Side-chain replacements in a nanobody designed against PqqD

The target was PqqD, a bacterial peptide chaperone involved in pyrroloquinoline quinone biosynthesis.

Target sequence: MPDTSATWRPRLASKARLRWDNVEKRHMLVFPEAALLLNETAAEILKLCDGERTVEEIVNTLAHQFVGTDRTLMAEEVMDLLTRIRTRGLLET

Starting nanobody, numbered sequentially along the chain rather than by an antibody scheme: QVQLVESGGALVQPGGSLRLSCAASGFTLKNAVVRWYRQAPGKEREWVAGMIVRSGTTSYEDSVKGRFTISRDDARNTVYLQMNSLKPEDTAVYYCNVNRHFLYWGQGTQVTVSS

Predicted structure:
């Protein structure tokens, strides 16, 4: 299964970019149809979606970076976000 | 697509009550954090109340504690702000903010407390 945490290496679609928004002091996910404000966790997840890391590696990185966050909960957050943006066509196929 | 519809804003006399609604479509609010903000003319938008919808945990800005209550209706995918003992200082446009990976804002609903 190409979408397992051990095999899937998510990459943002070429039409999507992370941009900093000075008004809201948050990152945005920008693509031709919209610009969506990200919460802090979502921004950190998407920064690691460069096709070079598996989902498992992304989760491990974030669990070490956000001390006190349960790894299982972090994994659930990562997969939920990735599923949502894949449904919008914002990940490389 | 995600839509947030705020409603319930009105003109009311001091001491009166209003209930604001924030109805979401395009996703369930169950795993979101919903916050109410307000903005009076010439002032910055300020946080009023919040709910972690999954647990029902709520929090309130000090000036509204005991007067405002945030609640949810899971069947209608809606969060409410019950505002009692309203004061002229509560006059503002009230905004619903939904935080689930993205930050979604509604268009606002005007609350005016005046005699």
């Amino acid at each position: 299964m190409p979408d397992t945490s051990a095999t899937w290496r998510p990459r943002l679609a070429s039409k999507a970019r992370l941009r900093w928004d000075n008004v809201e002091k948050r990152h945005m996910l920008v693509f031709p149809e919209a610009a969506l404000l990200l919460n802090e966790t979502a921004a950190e997840i998407l920064k690691l979606c460069d096709g070079e890391r598996t989902v498992e590696e992304i989760v491990n990185t974030l669990a070490h970076q956000f001390v006190g966050t349960d790894r299982t909960l972090m994994a659930e957050e990562v997969m939920d976000l990735l599923t949502r943006i894949r449904t919008r066509g914002l990940l490389e196929t | 697509q995600v839509q947030l519809v705020e409603s319930g804003g009105a003109l009311v006399q001091p001491g009166g009550s209003l209930r604001l609604s924030c109805a979401a479509s395009g996703f369930t609010l169950k795993n979101a954090v919903v916050r109410w903000y307000r903005q009076a003319p010439g002032k910055e938008r300020e946080w009023v109340a919040g709910m972690i919808v999954r647990s029902g945990t709520t929090s309130y800005e000090d000036s509204v504690k005991g007067r405002f209550t945030i609640s949810r209706d899971d069947a209608r995918n809606t969060v409410y702000l019950q505002m009692n003992s309203l004061k002229p200082e509560d006059t503002a446009v009230y905004y619903c903010n939904v935080n689930r990976h993205f930050l979604y804002w509604g268009q606002g609903t005007q609350v005016t407390v005046s005699s």

The site combined the target's strand residues Arg26, Leu29, Leu36 and Leu37, loop residues Glu24, Leu38 and Asn39, and helical residues Ala42, Glu77, Asp80, Leu81, Arg84 and Ile85. All structures and binding outcomes here were predictions from modelled complexes, not measurements. Each variant was made from the best design so far, the incumbent, and compared with it.

1. With leucine in place of the binder's His101, in CDR3, the target was predicted to be bound less well. The histidine had packed against the target's Glu77, Asp80 and Leu81 and hydrogen-bonded to Asp80, while its backbone paired with that of Asn39. The variant had no reliable pose. Leucine cannot make side-chain hydrogen bonds, which probably suited this acidic pocket poorly.

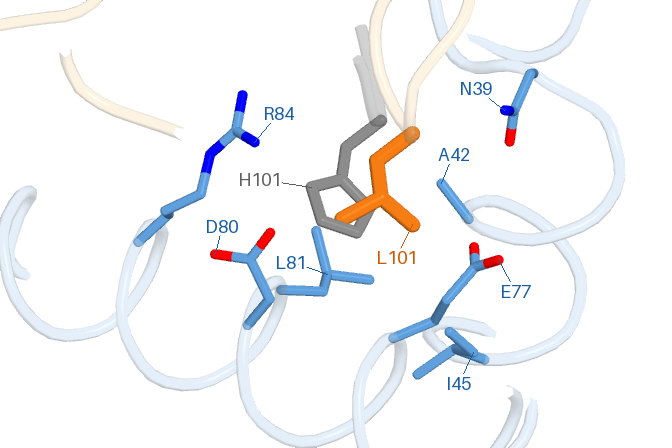
Leucine in place of His101 near the target's Asn39, Glu77, Asp80 and Leu81, with the old side chain gray, the new one orange and target residues blue. The close-ups each come from a single predicted structure, whose polar contacts are dashed; the description keeps to bonds found in a majority of the models.

2. Aspartate in place of the binder's Asn99, in CDR3, was likely an improvement in predicted binding. Both residues packed against the target's Asn39 and hydrogen-bonded to it, so the contacts did not explain the gain. The replacement kept nearly the same shape while adding a negative charge, and this variant became the incumbent.

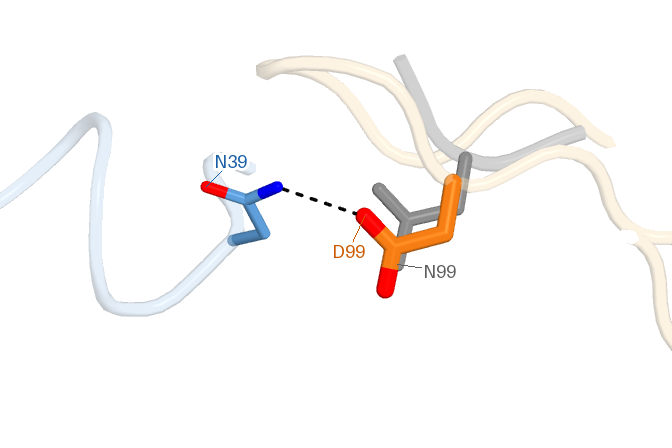
Aspartate in place of Asn99, beside the target's Asn39.

3. I'd call leucine in place of the binder's His101, now alongside Asp99, a heavy loser for predicted binding. In the incumbent, histidine still hydrogen-bonded to the target's Asp80, lay against Glu77 and Leu81, and paired backbones with Asn39. Again the variant could not be placed with confidence, so the new neighbour had not made leucine tolerable.

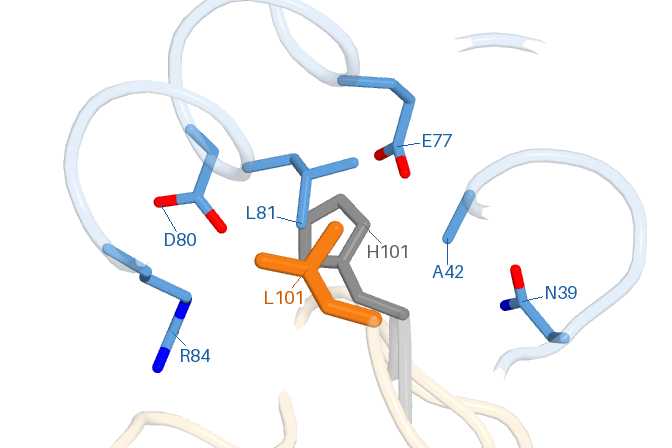
Leucine in place of His101, overlaid on the earlier design's pose near the target's Asn39, Glu77, Asp80 and Leu81.

4. Once glutamate stood in place of the binder's Phe102, in CDR3, the target was expected to be bound far more weakly. The phenyl ring had nestled among the target's Leu29, Leu36, Leu38 and Leu81, and no dependable pose emerged without it. Burying a carboxylate among leucines costs it its water without offering a partner, which plausibly compounded the loss of the ring.

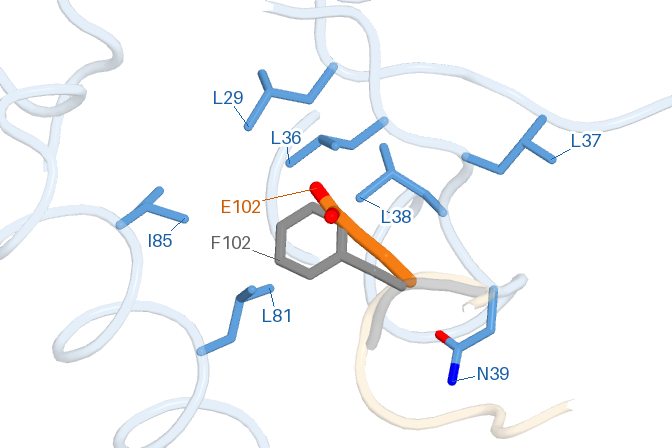
Glutamate in place of Phe102, overlaid on the earlier design's pose among the target's Leu29, Leu36, Leu38 and Leu81.

5. Lysine in place of the binder's Val53, in CDR2, was likely a step forward in modelled binding. Valine had made no lasting contact, whereas the long, positively charged lysine formed a salt bridge with the target's Glu77. The binder's Arg100 lost its own bridge to that glutamate, so the gain may have come from CDR2 serving Glu77 better than CDR3 had. Lys53 joined Asp99 in the incumbent.

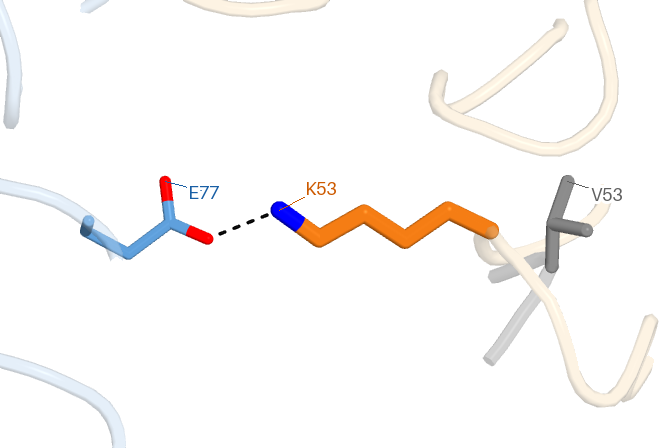
Lysine in place of Val53, with the target's Glu77.

6. I'd call leucine in place of the binder's Phe102 a major loser for computed binding. Phenylalanine had rested on the target's Leu29, Leu36 and Leu38, and the variant yielded no trustworthy pose. Since both glutamate and leucine fared so badly, hydrophobicity alone was apparently insufficient. The patch seemed to need the size and flat face of the ring.

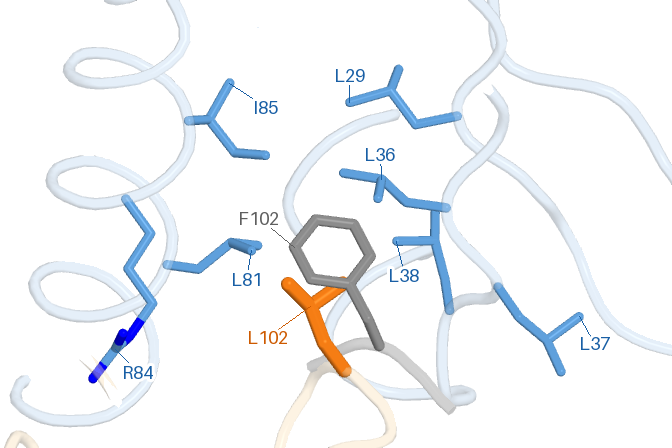
Leucine in place of Phe102, near the target's Leu29, Leu36, Leu38 and Leu81.

7. With tyrosine in place of the binder's Lys53, the target was predicted to be bound far worse. The salt bridge from this position to the target's Glu77 vanished, and tyrosine found no consistent contact. The binder's Arg100 resumed its bridge to Glu77, but His101 stopped packing against Asp80. Like valine, tyrosine was uncharged and idle at the interface, suggesting that lysine's charge and reach were what counted.

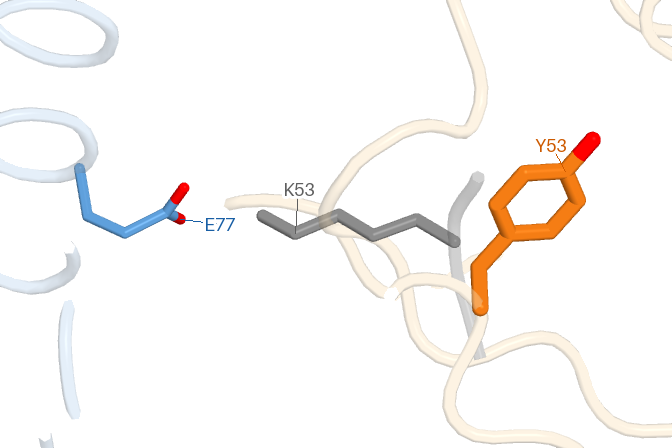
Tyrosine in place of Lys53, with the target's Glu77.

8. Lysine in place of the binder's Leu103, in CDR3, was likely a severe setback for predicted binding. Leucine had packed against the target's Arg26, Leu37, Leu38 and Asn39, with a backbone-to-backbone hydrogen bond to Leu37. The variant's placement was uncertain. Lysine probably filled this space less snugly than branched leucine, and it would also have brought a positive charge near Arg26.

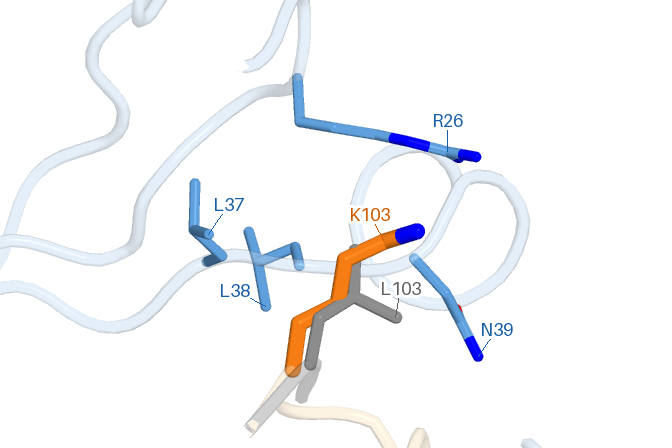
Lysine in place of Leu103, overlaid on the earlier design's pose beside the target's Arg26, Leu37, Leu38 and Asn39.

9. I'd call tyrosine in place of the binder's Arg100, in CDR3, a loser for modelled binding. Arginine had formed a salt bridge with the target's Asp80 while sitting near the like-charged Arg84. Tyrosine packed against both, hydrogen-bonding to Asp80 and, through its backbone, to Arg84. The binder's Arg54 gained a salt bridge with the target's Glu76. Meanwhile His101 traded packing on Glu77 for a hydrogen bond and lost its hydrogen bonds to Asp80 and the Leu81 backbone. The new contacts apparently could not make up for an unsettled histidine and the missing charge pair at position 100.

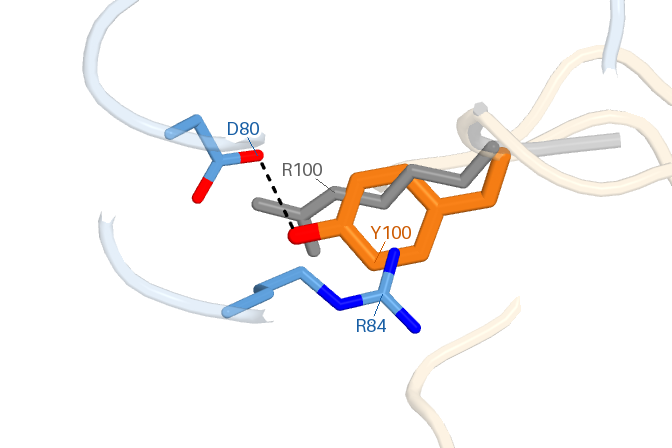
Tyrosine in place of Arg100, with the target's Asp80 and Arg84.

10. After glutamate went in place of the binder's Tyr104, in CDR3, the target was expected to be bound much less well. Tyrosine had only grazed the target's Arg88, yet the variant had no convincing pose. So marginal a contact did not account for the loss. Perhaps the ring helped support the CDR3 loop, or the added charge disturbed it.

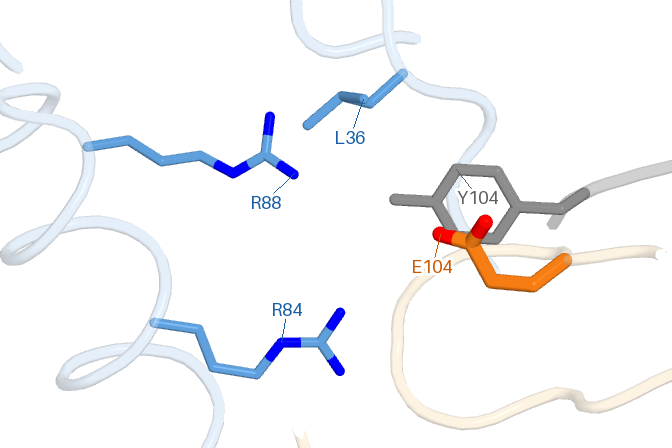
Glutamate in place of Tyr104, near the target's Leu36, Arg84 and Arg88.

11. Alanine in place of the binder's Leu103 was likely a large setback in computed binding. Leucine had lain against the target's Arg26 and the stretch from Leu37 to Asn39, and no firm pose survived its removal. Alanine could in principle still make the backbone hydrogen bond to Leu37, and it added no charge. Together with the lysine result, that pointed to leucine's nonpolar bulk as the missing ingredient.

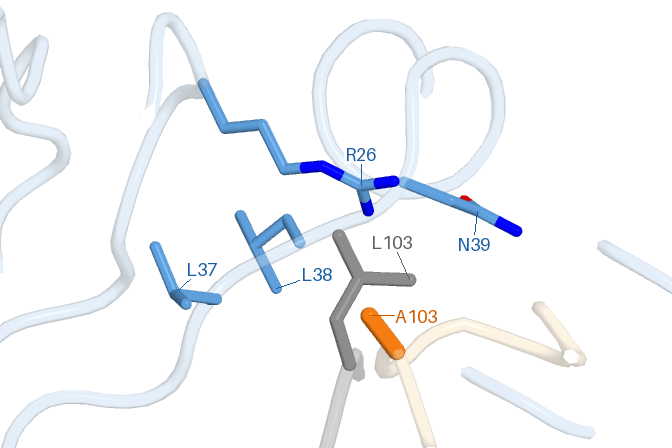
Alanine in place of Leu103, with the target's Arg26, Leu37, Leu38 and Asn39.

12. I'd call phenylalanine in place of the binder's His101 a big loser for predicted binding. Besides packing against the target's Glu77, Asp80 and Leu81 and pairing backbones with Asn39, histidine had hydrogen-bonded to Asp80 and to the Leu81 backbone. The variant could not be positioned reliably. Phenylalanine kept a ring but, like leucine, lacked polar side-chain atoms, so the pocket seemed to depend on histidine's nitrogens as well as its fit.

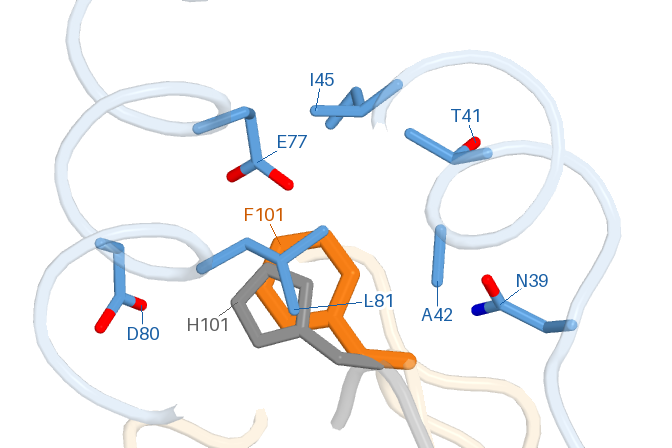
Phenylalanine in place of His101, near the target's Asn39, Ala42, Glu77, Asp80 and Leu81.

13. With aspartate in place of the binder's Arg100, the target was predicted to be bound better. The charge relationships flipped: arginine had bridged to the target's Asp80 and sat near the like-charged Arg84, whereas aspartate bridged to Arg84 and sat near the like-charged Asp80. The binder's Phe102 also lost contact with the target's Leu29. Given the result for neutral tyrosine, a salt bridge seemed valuable here, with Arg84 the better partner, perhaps because His101 already engaged Asp80. The incumbent now carried Lys53, Asp99 and Asp100.

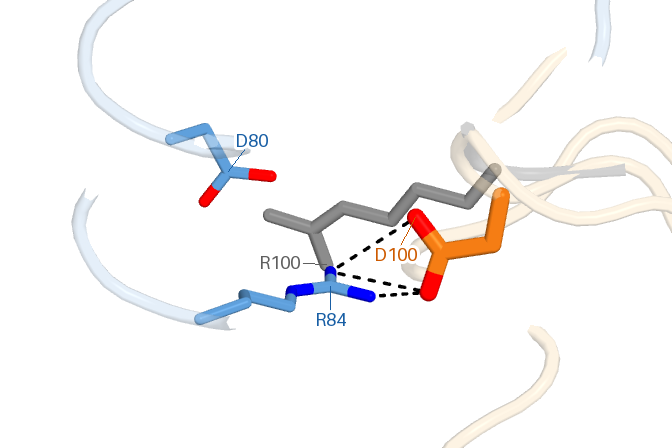
Aspartate in place of Arg100, with the target's Asp80 and Arg84.

14. Phenylalanine in place of the binder's Tyr104 was likely a wash for predicted binding. Neither residue kept a steady hold on the target. The hydroxyl thus looked dispensable, and the contrast with glutamate fitted a supporting role for the ring. The incumbent kept tyrosine.

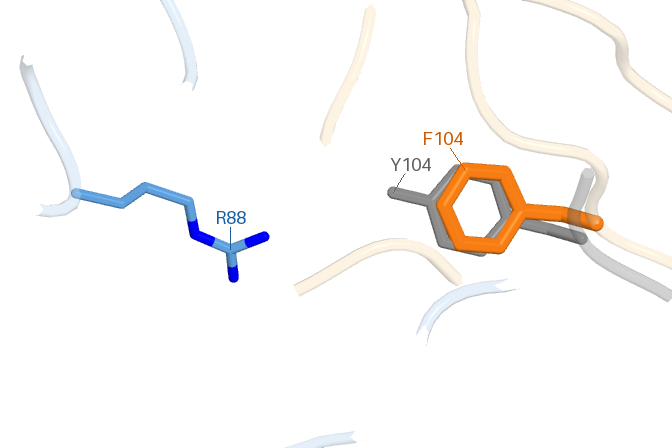
Phenylalanine in place of Tyr104, with the target's Arg88.

15. I'd call leucine in place of the binder's Ile52, in CDR2, neutral for modelled binding. Although next to Lys53, neither side chain touched the target consistently. Exchanging two hydrophobic isomers there probably left the interface undisturbed, and isoleucine stayed.

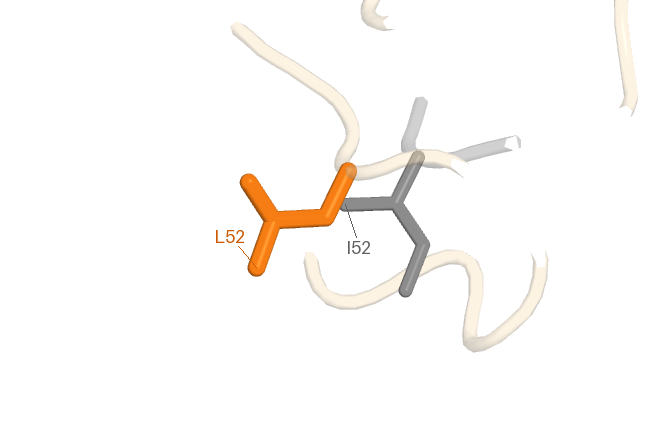
Leucine in place of Ile52, with no target residue near enough to draw.

16. With aspartate in place of the binder's Arg54, in CDR2, the target was expected to be bound about as well as before. Neither residue made a persistent contact, which probably explained why even a charge reversal mattered so little. The incumbent retained arginine.

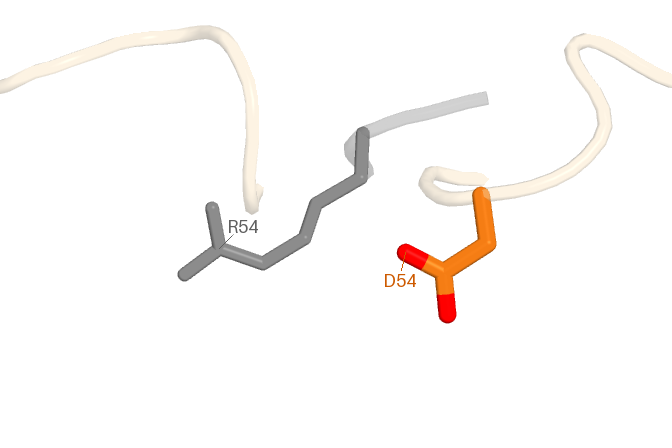
Aspartate in place of Arg54, with no target residue near enough to draw.

The best design overall came from variant 13 and carried Lys53, Asp99 and Asp100. Its predicted binding was far better than the starting nanobody's, though its modelled interface was only moderately confident.

Final sequence: QVQLVESGGALVQPGGSLRLSCAASGFTLKNAVVRWYRQAPGKEREWVAGMIKRSGTTSYEDSVKGRFTISRDDARNTVYLQMNSLKPEDTAVYYCNVDDHFLYWGQGTQVTVSS

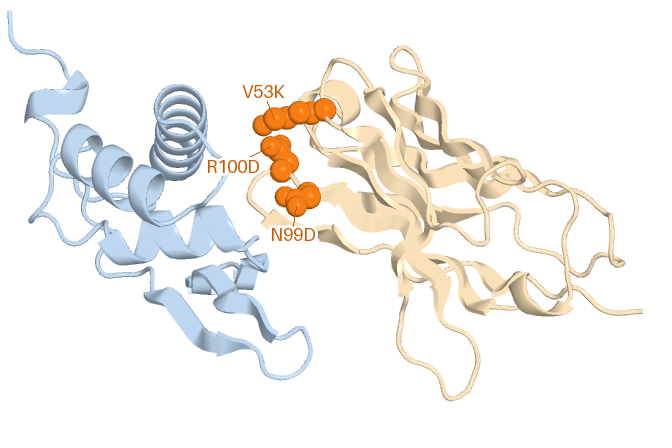
The whole final complex, with the target pale blue, the binder pale orange and the side chains that differ from the start as orange spheres.

For this target, the predictions favored a core of three CDR3 residues. Position 101 needed histidine's polar ring against the target's Glu77, Asp80 and Leu81. Position 102 needed phenylalanine's broad face on Leu36, Leu38 and Leu81, and position 103 needed leucine's bulk beside Arg26, Leu38 and Asn39. Backbone hydrogen bonds to the target's Asn39 and Leu37 accompanied this packing.

Around that core, the predictions favored well-placed charges: lysine at 53 for the target's Glu77, aspartate at 100 for Arg84, and aspartate at 99 beside Asn39. The binder's framework Arg45 also bridged to the target's Glu24, though its contribution went untested. Positions 52 and 54 tolerated the replacements tried, and 104 accepted either aromatic ring. The choices to avoid were nonpolar residues at 101, smaller or charged ones at 102 and 103, glutamate at 104, and tyrosine at 53 or 100.